The target was a FkbM methyltransferase domain-containing protein from Chroococcaceae. Its site comprised an aromatic-rich helical stretch near the N-terminus and a nearby acidic loop. The binder was a 63-residue minibinder with two helices. All structures were modelled, so every effect on binding described here is a prediction rather than a measurement.

Target sequence: MQFPSRVTGGWWWTWRWRWEMIMQWHEYETVQWCQQLVKPGMVVLDIGAHIGYFTWLFSDLVGPSGKVIAFEPCPENYPLLLHNIKARGCHVAEPVCVALSDEIGEVELFISKGNTTHSLNKEFTQNQEGSVRVRSTTVDAYMANVNHLPVGFVKIDVEGVEPQVLTGMMDTIYRNPELVMVVELNPKALEAGGYRAEELIAQLEALGFVPKAIKEDGELVPPFEDSSRKVQNLLCLRASSQVKISLY

Starting binder sequence: MTEKEKVLKTYLNKAEAVFKAFLRLLGETESPLDKAGLIQFYLDEMAEKFEEFVEKYEEAKNN

Structure prediction before any mutation:
């Protein structure tokens, strides 16, 4: 192997530069809202943590008295998540190698060749390299095992399995009336899993949230109003929340 | 703010965030060859984002 050592870790440097540097561009507006809403001492669930971009952010925001539980099932991403937590000194972050869904068991994760875009929805995964069986559980099952630790914030980005994650966290939502969420809305990924984007919105509303899309400039708008973006992050606040008052 | 002013402010804020991350990564990179690679990667990515910004800025008129 005559590649420079920067290439021998495979994709390490390129992926690190992309995730640590270029994601500052793509996630800027979502980060601004997270900085406003995530408080010191909170417990945060980072569902679909990938290699830890938001895990780092949440660890800084919750501080030494808080906790971040980062869920990433992909065997290619999980070691990078572990490495990045250690390298950044994220002492309050707990990585968990499991897929979150609506059932406990095992699920097939479809792998994209040469990148980290992975999905439980086979039809969404581009340039499939193959698949791997990974453990699955629900948020509710996990939280029961930690004595229903109060949760203040949840980020869900699982490439089209958000409806199943939400189904598996109904008790956690009920137990945490102040819970705020950021949920990815990716119509193409949802369609691959048999869901329409409107069904995800309706599910969030039935759970007591008022989902709003975060525009590139940080403005909150009704879902689907911003036609310039195919994939959106939804800020999900409770209809009865005190945070609703501060947003007006 | 006008739409042009919003587009410019958004670009500047995002570009600054990326630049700060670039400087941190550059300081953490020991090998001169790896530094050169990082610099080229940063320049290539930001050139693409600048072109995207120019298009948005020109389309965001004060009409």
């Amino acid at each position: 192997m005559q590649f420079p050592s920067r290439v021998t870790g495979g994709w390490w440097w390129t992926w690190r530069w992309r995730w640590e540097m270029i994601m500052q561009w793509h996630e800027y507006e979502t980060v601004q809202w997270c900085q406003q809403l995530v408080k010191p001492g909170m417990v945060v669930l980072d569902i679909g943590a990938h290699i830890g971009y938001f895990t780092w952010l949440f660890s800084d925001l919750v501080g030494p008295s808080g906790k971040v539980i980062a869920f990433e099932p992909c065997p290619e991403n999980y070691p990078l998540l572990l490495h990045n937590i250690k390298a950044r000194g994220c002492h309050v972050a707990e990585p968990v190698c499991v897929a979150l869904s609506d059932e406990i068991g095992e699920v097939e994760l479809f792998i994209s060749k040469g990148n980290t875009t992975h999905s439980l929805n086979k039809e969404f995964t581009q340039n499939q390299e193959g698949s791997v069986r990974v453990r699955s559980t629900t948020v509710d099952a996990y939280m029961a095992n930690v004595n229903h630790l109060p949760v203040g914030f949840v980020k869900i980005d699982v490439e089209g399995v958000e409806p199943q994650v939400l189904t598996g966290m109904m008790d956690t939502i009920y137990r945490n009336p102040e819970l705020v969420m950021v949920v990815e809305l990716n119509p193409k990924a949802l369609e691959a899993g048999g869901y329409r984007a409107e069904e995800l919105i309706a599910q969030l509303e039935a759970l007591g949230f008022v989902p709003k899309a975060i525009k590139e400039d940080g403005e909150l708008v009704p879902p689907f109003e911003d036609s310039s973006r195919k994939v959106q992050n939804l800020l999900c606040l409770r209809a009865s929340s005190q945070v609703k008052i501060s947003l007006y | 703010m006008t739409e042009k002013e919003k587009v410019l402010k958004t670009y500047l804020n995002k570009a600054e965030a990326v630049f700060k991350a670039f400087l941190r990564l550059l300081g953490e990179t020991e090998s001169p060859l790896d530094k050169a690679g990082l610099i080229q990667f940063y320049l290539d990515e930001m050139a693409e984002k600048f072109e995207e910004f120019v298009e948005k800025y020109e389309e965001a008129k004060n009409n």

In the starting model, the binder's first helix lay along target Trp17, Met21, Trp25 and Tyr28, while its second covered target Trp17, Arg18, Met21, Ile22 and Trp25. Binder Lys14 and Lys56 formed salt bridges with target Glu216 in the loop. Each mutant was compared with the parent sequence, meaning the best design up to that point.

The first mutant combined F22D and G37Y, and computed binding fell sharply. Binder Phe22 had rested against target Met21, and Gly37 had only grazed target Trp17. The mutant could not be placed reliably on the target, so its contacts were unknown. A charge beside methionine or a bulky ring replacing glycine could each have been responsible. The starting sequence remained the parent.

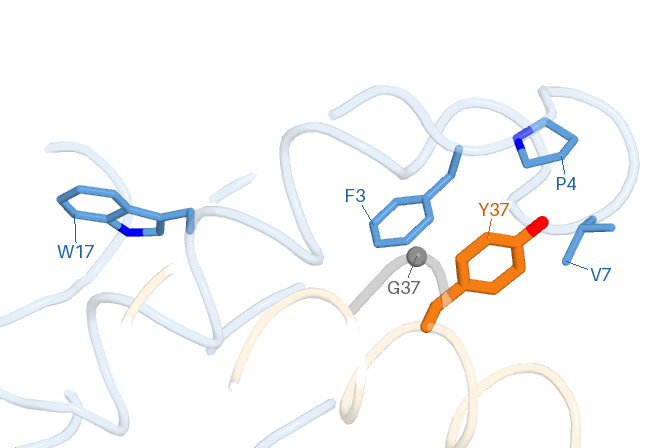
G37Y near target Phe3, Pro4, Val7 and Trp17, with the old side chain gray, the new one orange and target residues blue. Throughout, dashed lines are the polar contacts of just the one model drawn; some don't hold up in repeat predictions, and the text doesn't count them.

With A15S and E28D, computed binding went up, and this mutant became the parent sequence. Binder position 15, in the first helix, stayed at the margin of target Trp25. Glu28 had formed a salt bridge with target Arg16 but also lay near target Glu20. The shorter Asp28 kept the bridge without that like-charge approach, which may explain the gain, although neither mutation was tested alone.

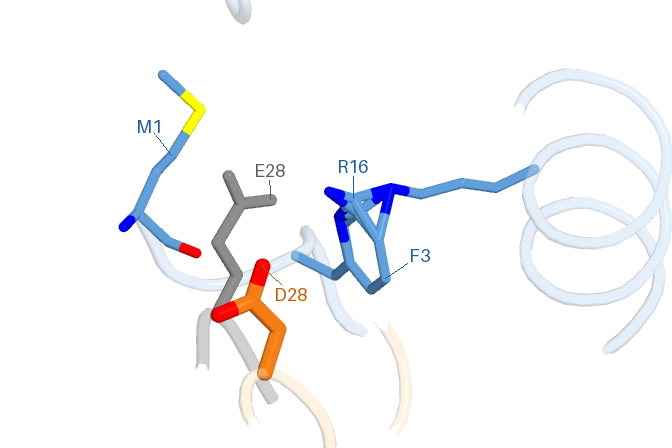
E28D with target Met1, Phe3 and Arg16.

V18Q with K56N sent computed binding steeply down, and both were discarded. Binder Val18 had nestled among target Met21, Gln24 and Trp25. Glutamine added a hydrogen bond to the Met21 backbone but lost Gln24. Asn56 gave up the salt bridge to target Glu216, and binder Lys14 no longer packed against that residue. The new hydrogen bond apparently could not offset a polar group in a nonpolar patch, a weaker hold on the loop, or both.

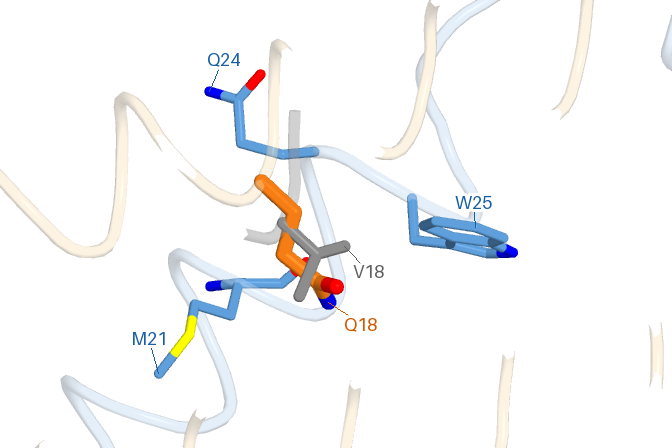
V18Q among target Met21, Gln24 and Trp25.

A21V and G37D together raised computed binding and were carried forward. Binder Ala21 had touched target Met21, whereas the larger valine reached target Glu20 and Gln24. Asp37, like glycine, only brushed target Trp17. Elsewhere, binder Ala17 gained target Gln24 and binder Leu38 gained target Met21, while binder Glu45 lost its salt bridge with target Arg18. Fuller packing along the target helix was a plausible cause.

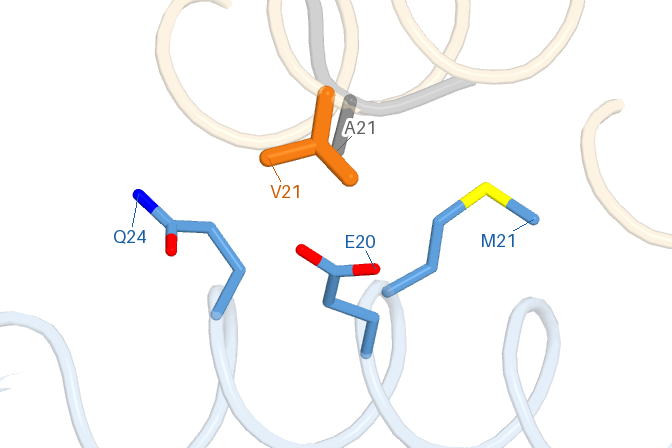
A21V beside target Glu20, Met21 and Gln24.

The next mutant carried K49M and K56M, and computed binding dropped heavily. In the second helix of the binder, Lys49 had lain against target Trp25 and Lys56 had paired with target Glu216. No dependable binding mode emerged for the mutant. Methionine keeps much of lysine's length but none of its charge, suggesting that at least one of these charges mattered. The parent sequence was retained.

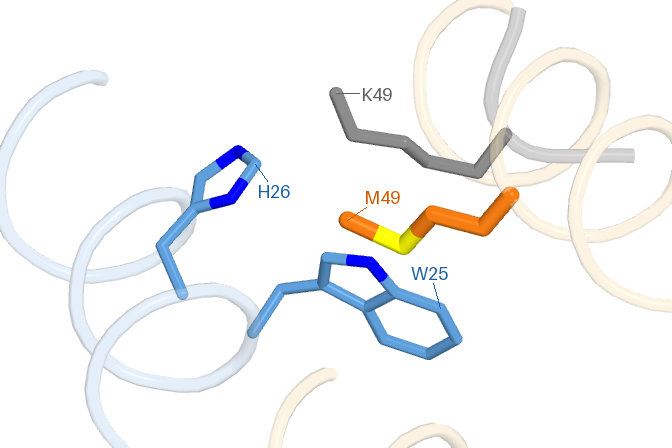
K49M near target Trp25 and His26.

Computed binding went up with E45F and E58N, which both entered the parent sequence. Binder Glu45 had by then been making only slight contact with target Ile22. Phenylalanine packed against both Ile22 and Trp25, a nonpolar surface better suited to a ring than to a carboxylate, although binder Met46 lost its contact with that tryptophan. Position 58 had no lasting target contact in either form, making Phe45 the likelier, though unproven, contributor.

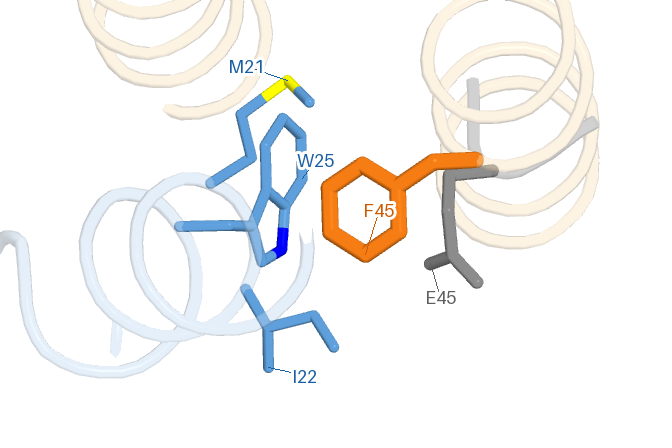
E45F with target Met21, Ile22 and Trp25.

T10S paired with F22L lowered computed binding, and neither was kept. In the first helix, Ser10 replaced threonine's packing against target Glu216 with a hydrogen bond to its backbone. Binder Lys14 meanwhile lost its salt bridge to Glu216 and its hydrogen bond to the backbone of target Trp25. Leu22 scarcely reached target Met21, which phenylalanine had contacted. Either smaller side chain might have loosened the fit.

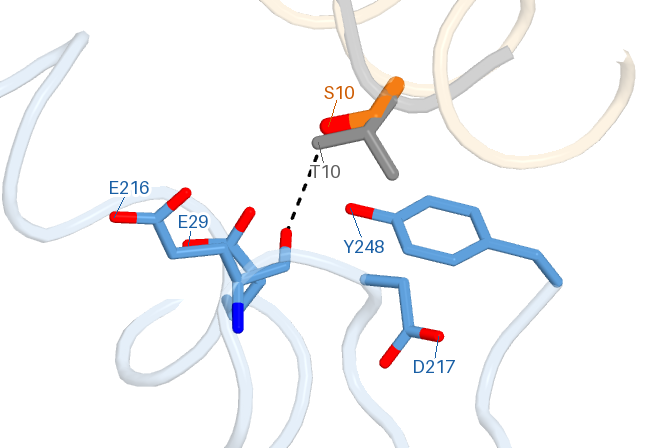
T10S near target Glu29, Glu216, Asp217 and Tyr248.

D34P and K49R left computed binding essentially unchanged, so the parent sequence stood. Binder position 34 made no persistent target contact before or after. Arg49 lay against target Trp25 as lysine had, consistent with either long, positive side chain suiting the indole ring. New contacts from binder Pro32 and Leu33 to target Trp13 and Thr14, respectively, brought no evident benefit.

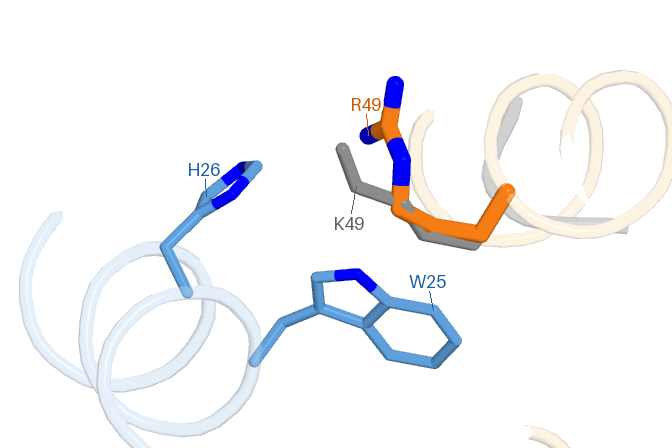
K49R beside target Trp25 and His26.

For D37Q with Y42E, computed binding held about level, and the pair was not adopted. In the second helix, Gln37 made firmer contact with target Trp17 than aspartate had, and Glu42 preserved tyrosine's contact with target Met21. Binder Leu25, however, lost Met21. The aromatic ring at position 42 appeared dispensable, unless a gain at position 37 masked its loss.

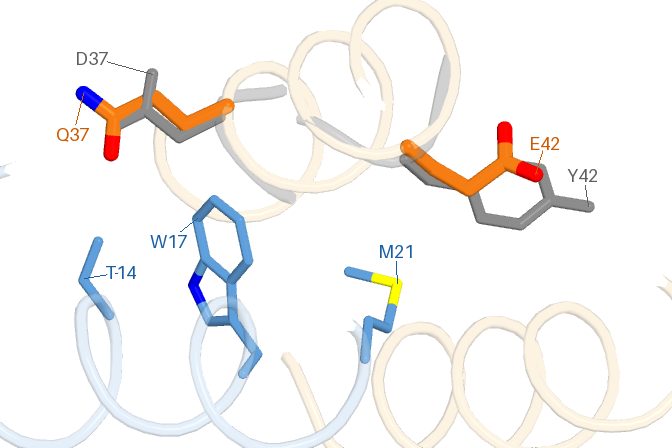
D37Q and Y42E with target Thr14, Trp17 and Met21.

K9R and N13L made little difference to computed binding and were set aside. In the first helix, Arg9 rested against target Tyr248 and Leu13 against target Tyr28, just as their predecessors had. The more hydrophobic side chain at position 13 found no new partner, which may be why it offered no apparent advantage.

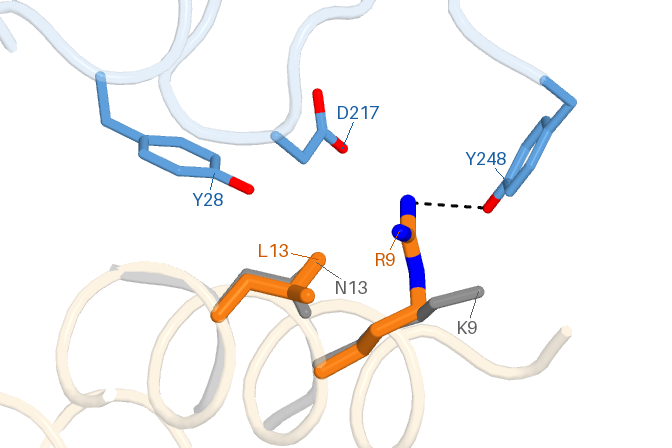
N13L and K9R with target Tyr28, Asp217 and Tyr248.

When K9E was combined with D37E, computed binding stayed much the same, as did the parent sequence. Binder Glu9 lost the lysine's contact with target Tyr248, while Glu37, like aspartate, only skimmed target Thr14 and Trp17. Tolerance of a charge reversal suggested that position 9 contributed little.

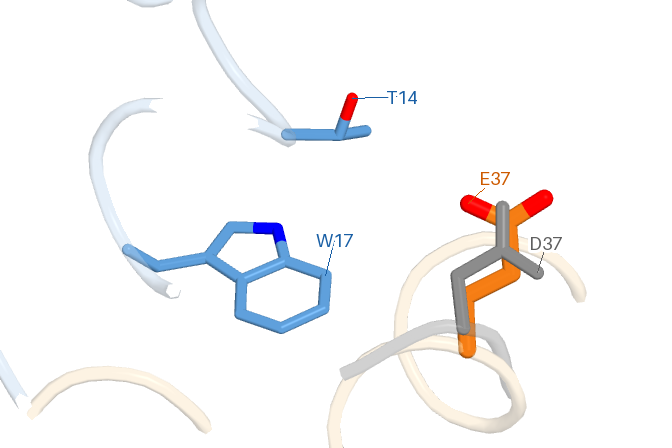
D37E near target Thr14 and Trp17.

T10H and K49V brought computed binding far down and were dropped. Binder His10 contacted target Asp217 instead of Glu216, and binder Lys14 lost both its packing and its salt bridge with Glu216. The same bridge had disappeared in the serine mutant, suggesting that Thr10 helped position the binder against the loop. Val49 still touched target Trp25 but lacked the length and charge shared by lysine and arginine, so it may also have contributed.

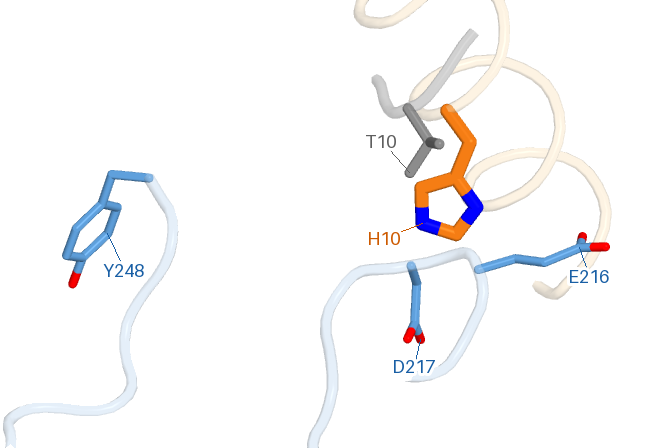
T10H near target Glu216, Asp217 and Tyr248.

With K6R and A17H, computed binding went down, leaving the parent sequence in place. Binder Lys6 had been at the fringe of target Asp217 and Glu219, and arginine formed a salt bridge with Asp217. His17 kept alanine's contacts with target Gln24 and Tyr28 and added a hydrogen bond to Gln24. However, binder Val21 and Phe22 both lost target Met21. The larger histidine may have displaced the first helix, costing more in packing than the polar bonds returned.

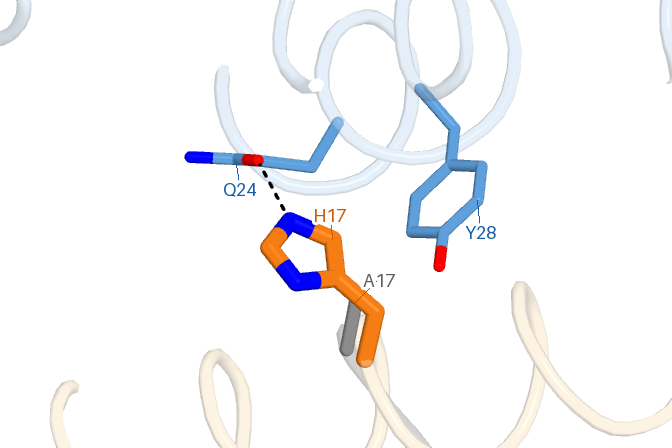
A17H beside target Gln24 and Tyr28.

V18I plus K56A reduced computed binding, and the mutant was not pursued. Binder Ile18 retained target Met21 and Trp25 but lost Gln24, as glutamine had, and binder Val21 and Leu25 came away from Met21. Ala56 could not form the salt bridge with target Glu216. Every replacement of Lys56 accompanied a predicted decline, although the extra bulk at position 18 could also have mattered here.

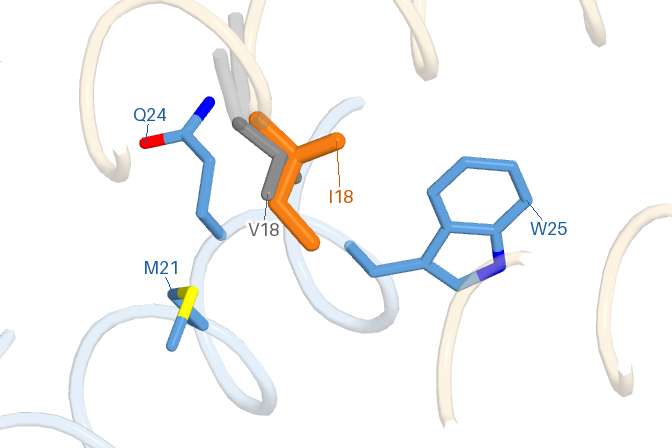
V18I among target Met21, Gln24 and Trp25.

The combination of N13P and L25F took computed binding down and was not retained. Binder Pro13 still touched target Tyr28, but proline lacks the backbone NH that a helix needs. It may have distorted the neighboring Lys14, which lost its bonds to target Glu216 and the Trp25 backbone. Binder Leu25 had contacted target Trp17 and Met21, whereas phenylalanine kept Trp17 and spread toward Trp13, Arg16 and Glu20, giving up Met21.

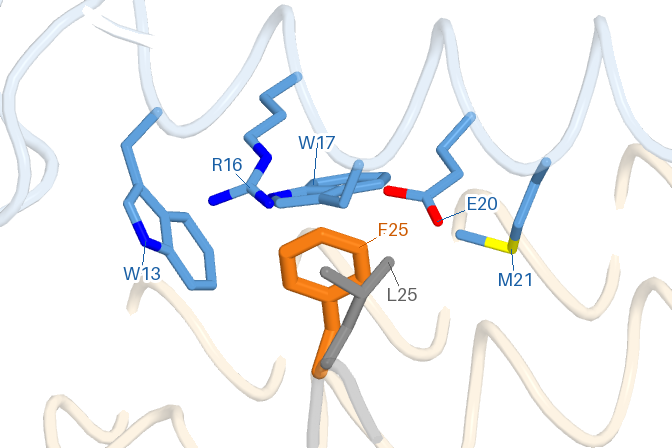
L25F with target Trp13, Arg16, Trp17, Glu20 and Met21.

A17I and L38N weakened computed binding, so the parent sequence was kept. Binder Ile17 touched target Gln24 and Tyr28 as alanine had, but binder Val18 and Val21 lost Gln24, and Phe22 lost target Met21. As with histidine, a bulkier residue here seemed to disturb packing farther along the helix. In the second helix, Asn38 traded leucine's contact with target Trp17 for a hydrogen bond to target Arg18, another possible cost.

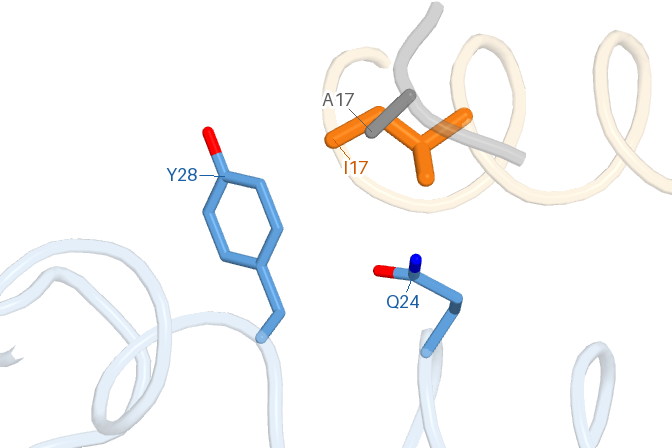
A17I beside target Gln24 and Tyr28.

Under V21A and L25V, computed binding declined, and neither was carried forward. Binder Ala21 kept target Gln24 but lost Glu20 and Met21, while Val25 kept target Trp17 but also fell short of Met21. Binder Phe41 lost Trp17 as well. The smaller side chains probably left this patch underfilled, in agreement with the earlier gain when Val21 was introduced.

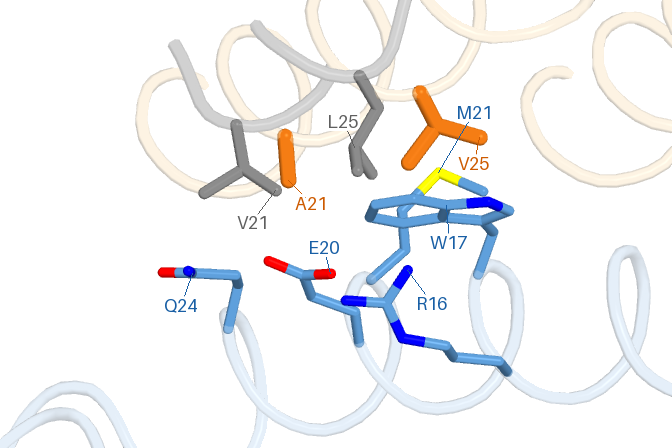
V21A and L25V with target Arg16, Trp17, Glu20, Met21 and Gln24.

The best design overall carried A15S, A21V, E28D, G37D, E45F and E58N. Its computed binding was far above that of the starting sequence, and its interface was modelled with confidence.

Final binder sequence: MTEKEKVLKTYLNKSEAVFKVFLRLLGDTESPLDKADLIQFYLDFMAEKFEEFVEKYNEAKNN

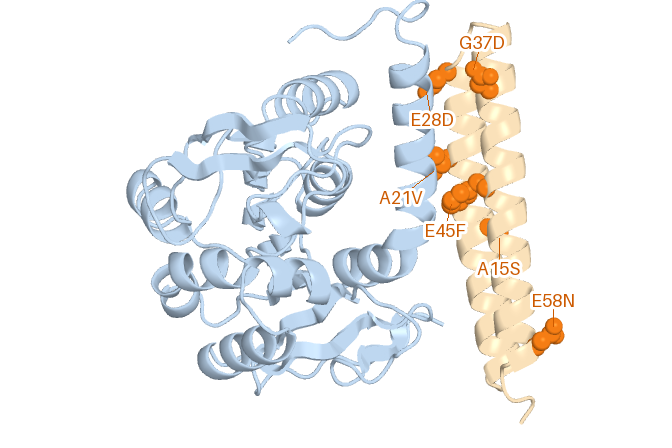
The whole final complex, with the target pale blue, the binder pale orange and side chains differing from the start shown as orange spheres.

Because mutations came in pairs, preferences at single positions remained inferences. The predictions favored close nonpolar coverage of target Trp17, Met21, Ile22 and Trp25. On the binder's first helix, this meant a small alanine at 17, compact valines at 18 and 21, phenylalanine at 22 and leucine at 25. On the second, it meant Leu38, the rings of Phe41 and Phe45, and lysine or arginine at 49 against target Trp25. At the acidic end of the site, they favored Lys14 bridging target Glu29 and Glu216, with Thr10 and Lys56 also engaging Glu216. Binder positions 9, 34 and 42 tolerated the changes tried, and position 37 accepted aspartate, glutamate or glutamine.

The predictions argued against added bulk at binder positions 17 and 18, proline at 13, smaller side chains at 21, 22 and 25, and loss of positive charge at 49 or 56. New hydrogen bonds did not rescue mutants that gave up packing around target Met21 or the salt bridges to target Glu216, so the models favored preserving those contacts first.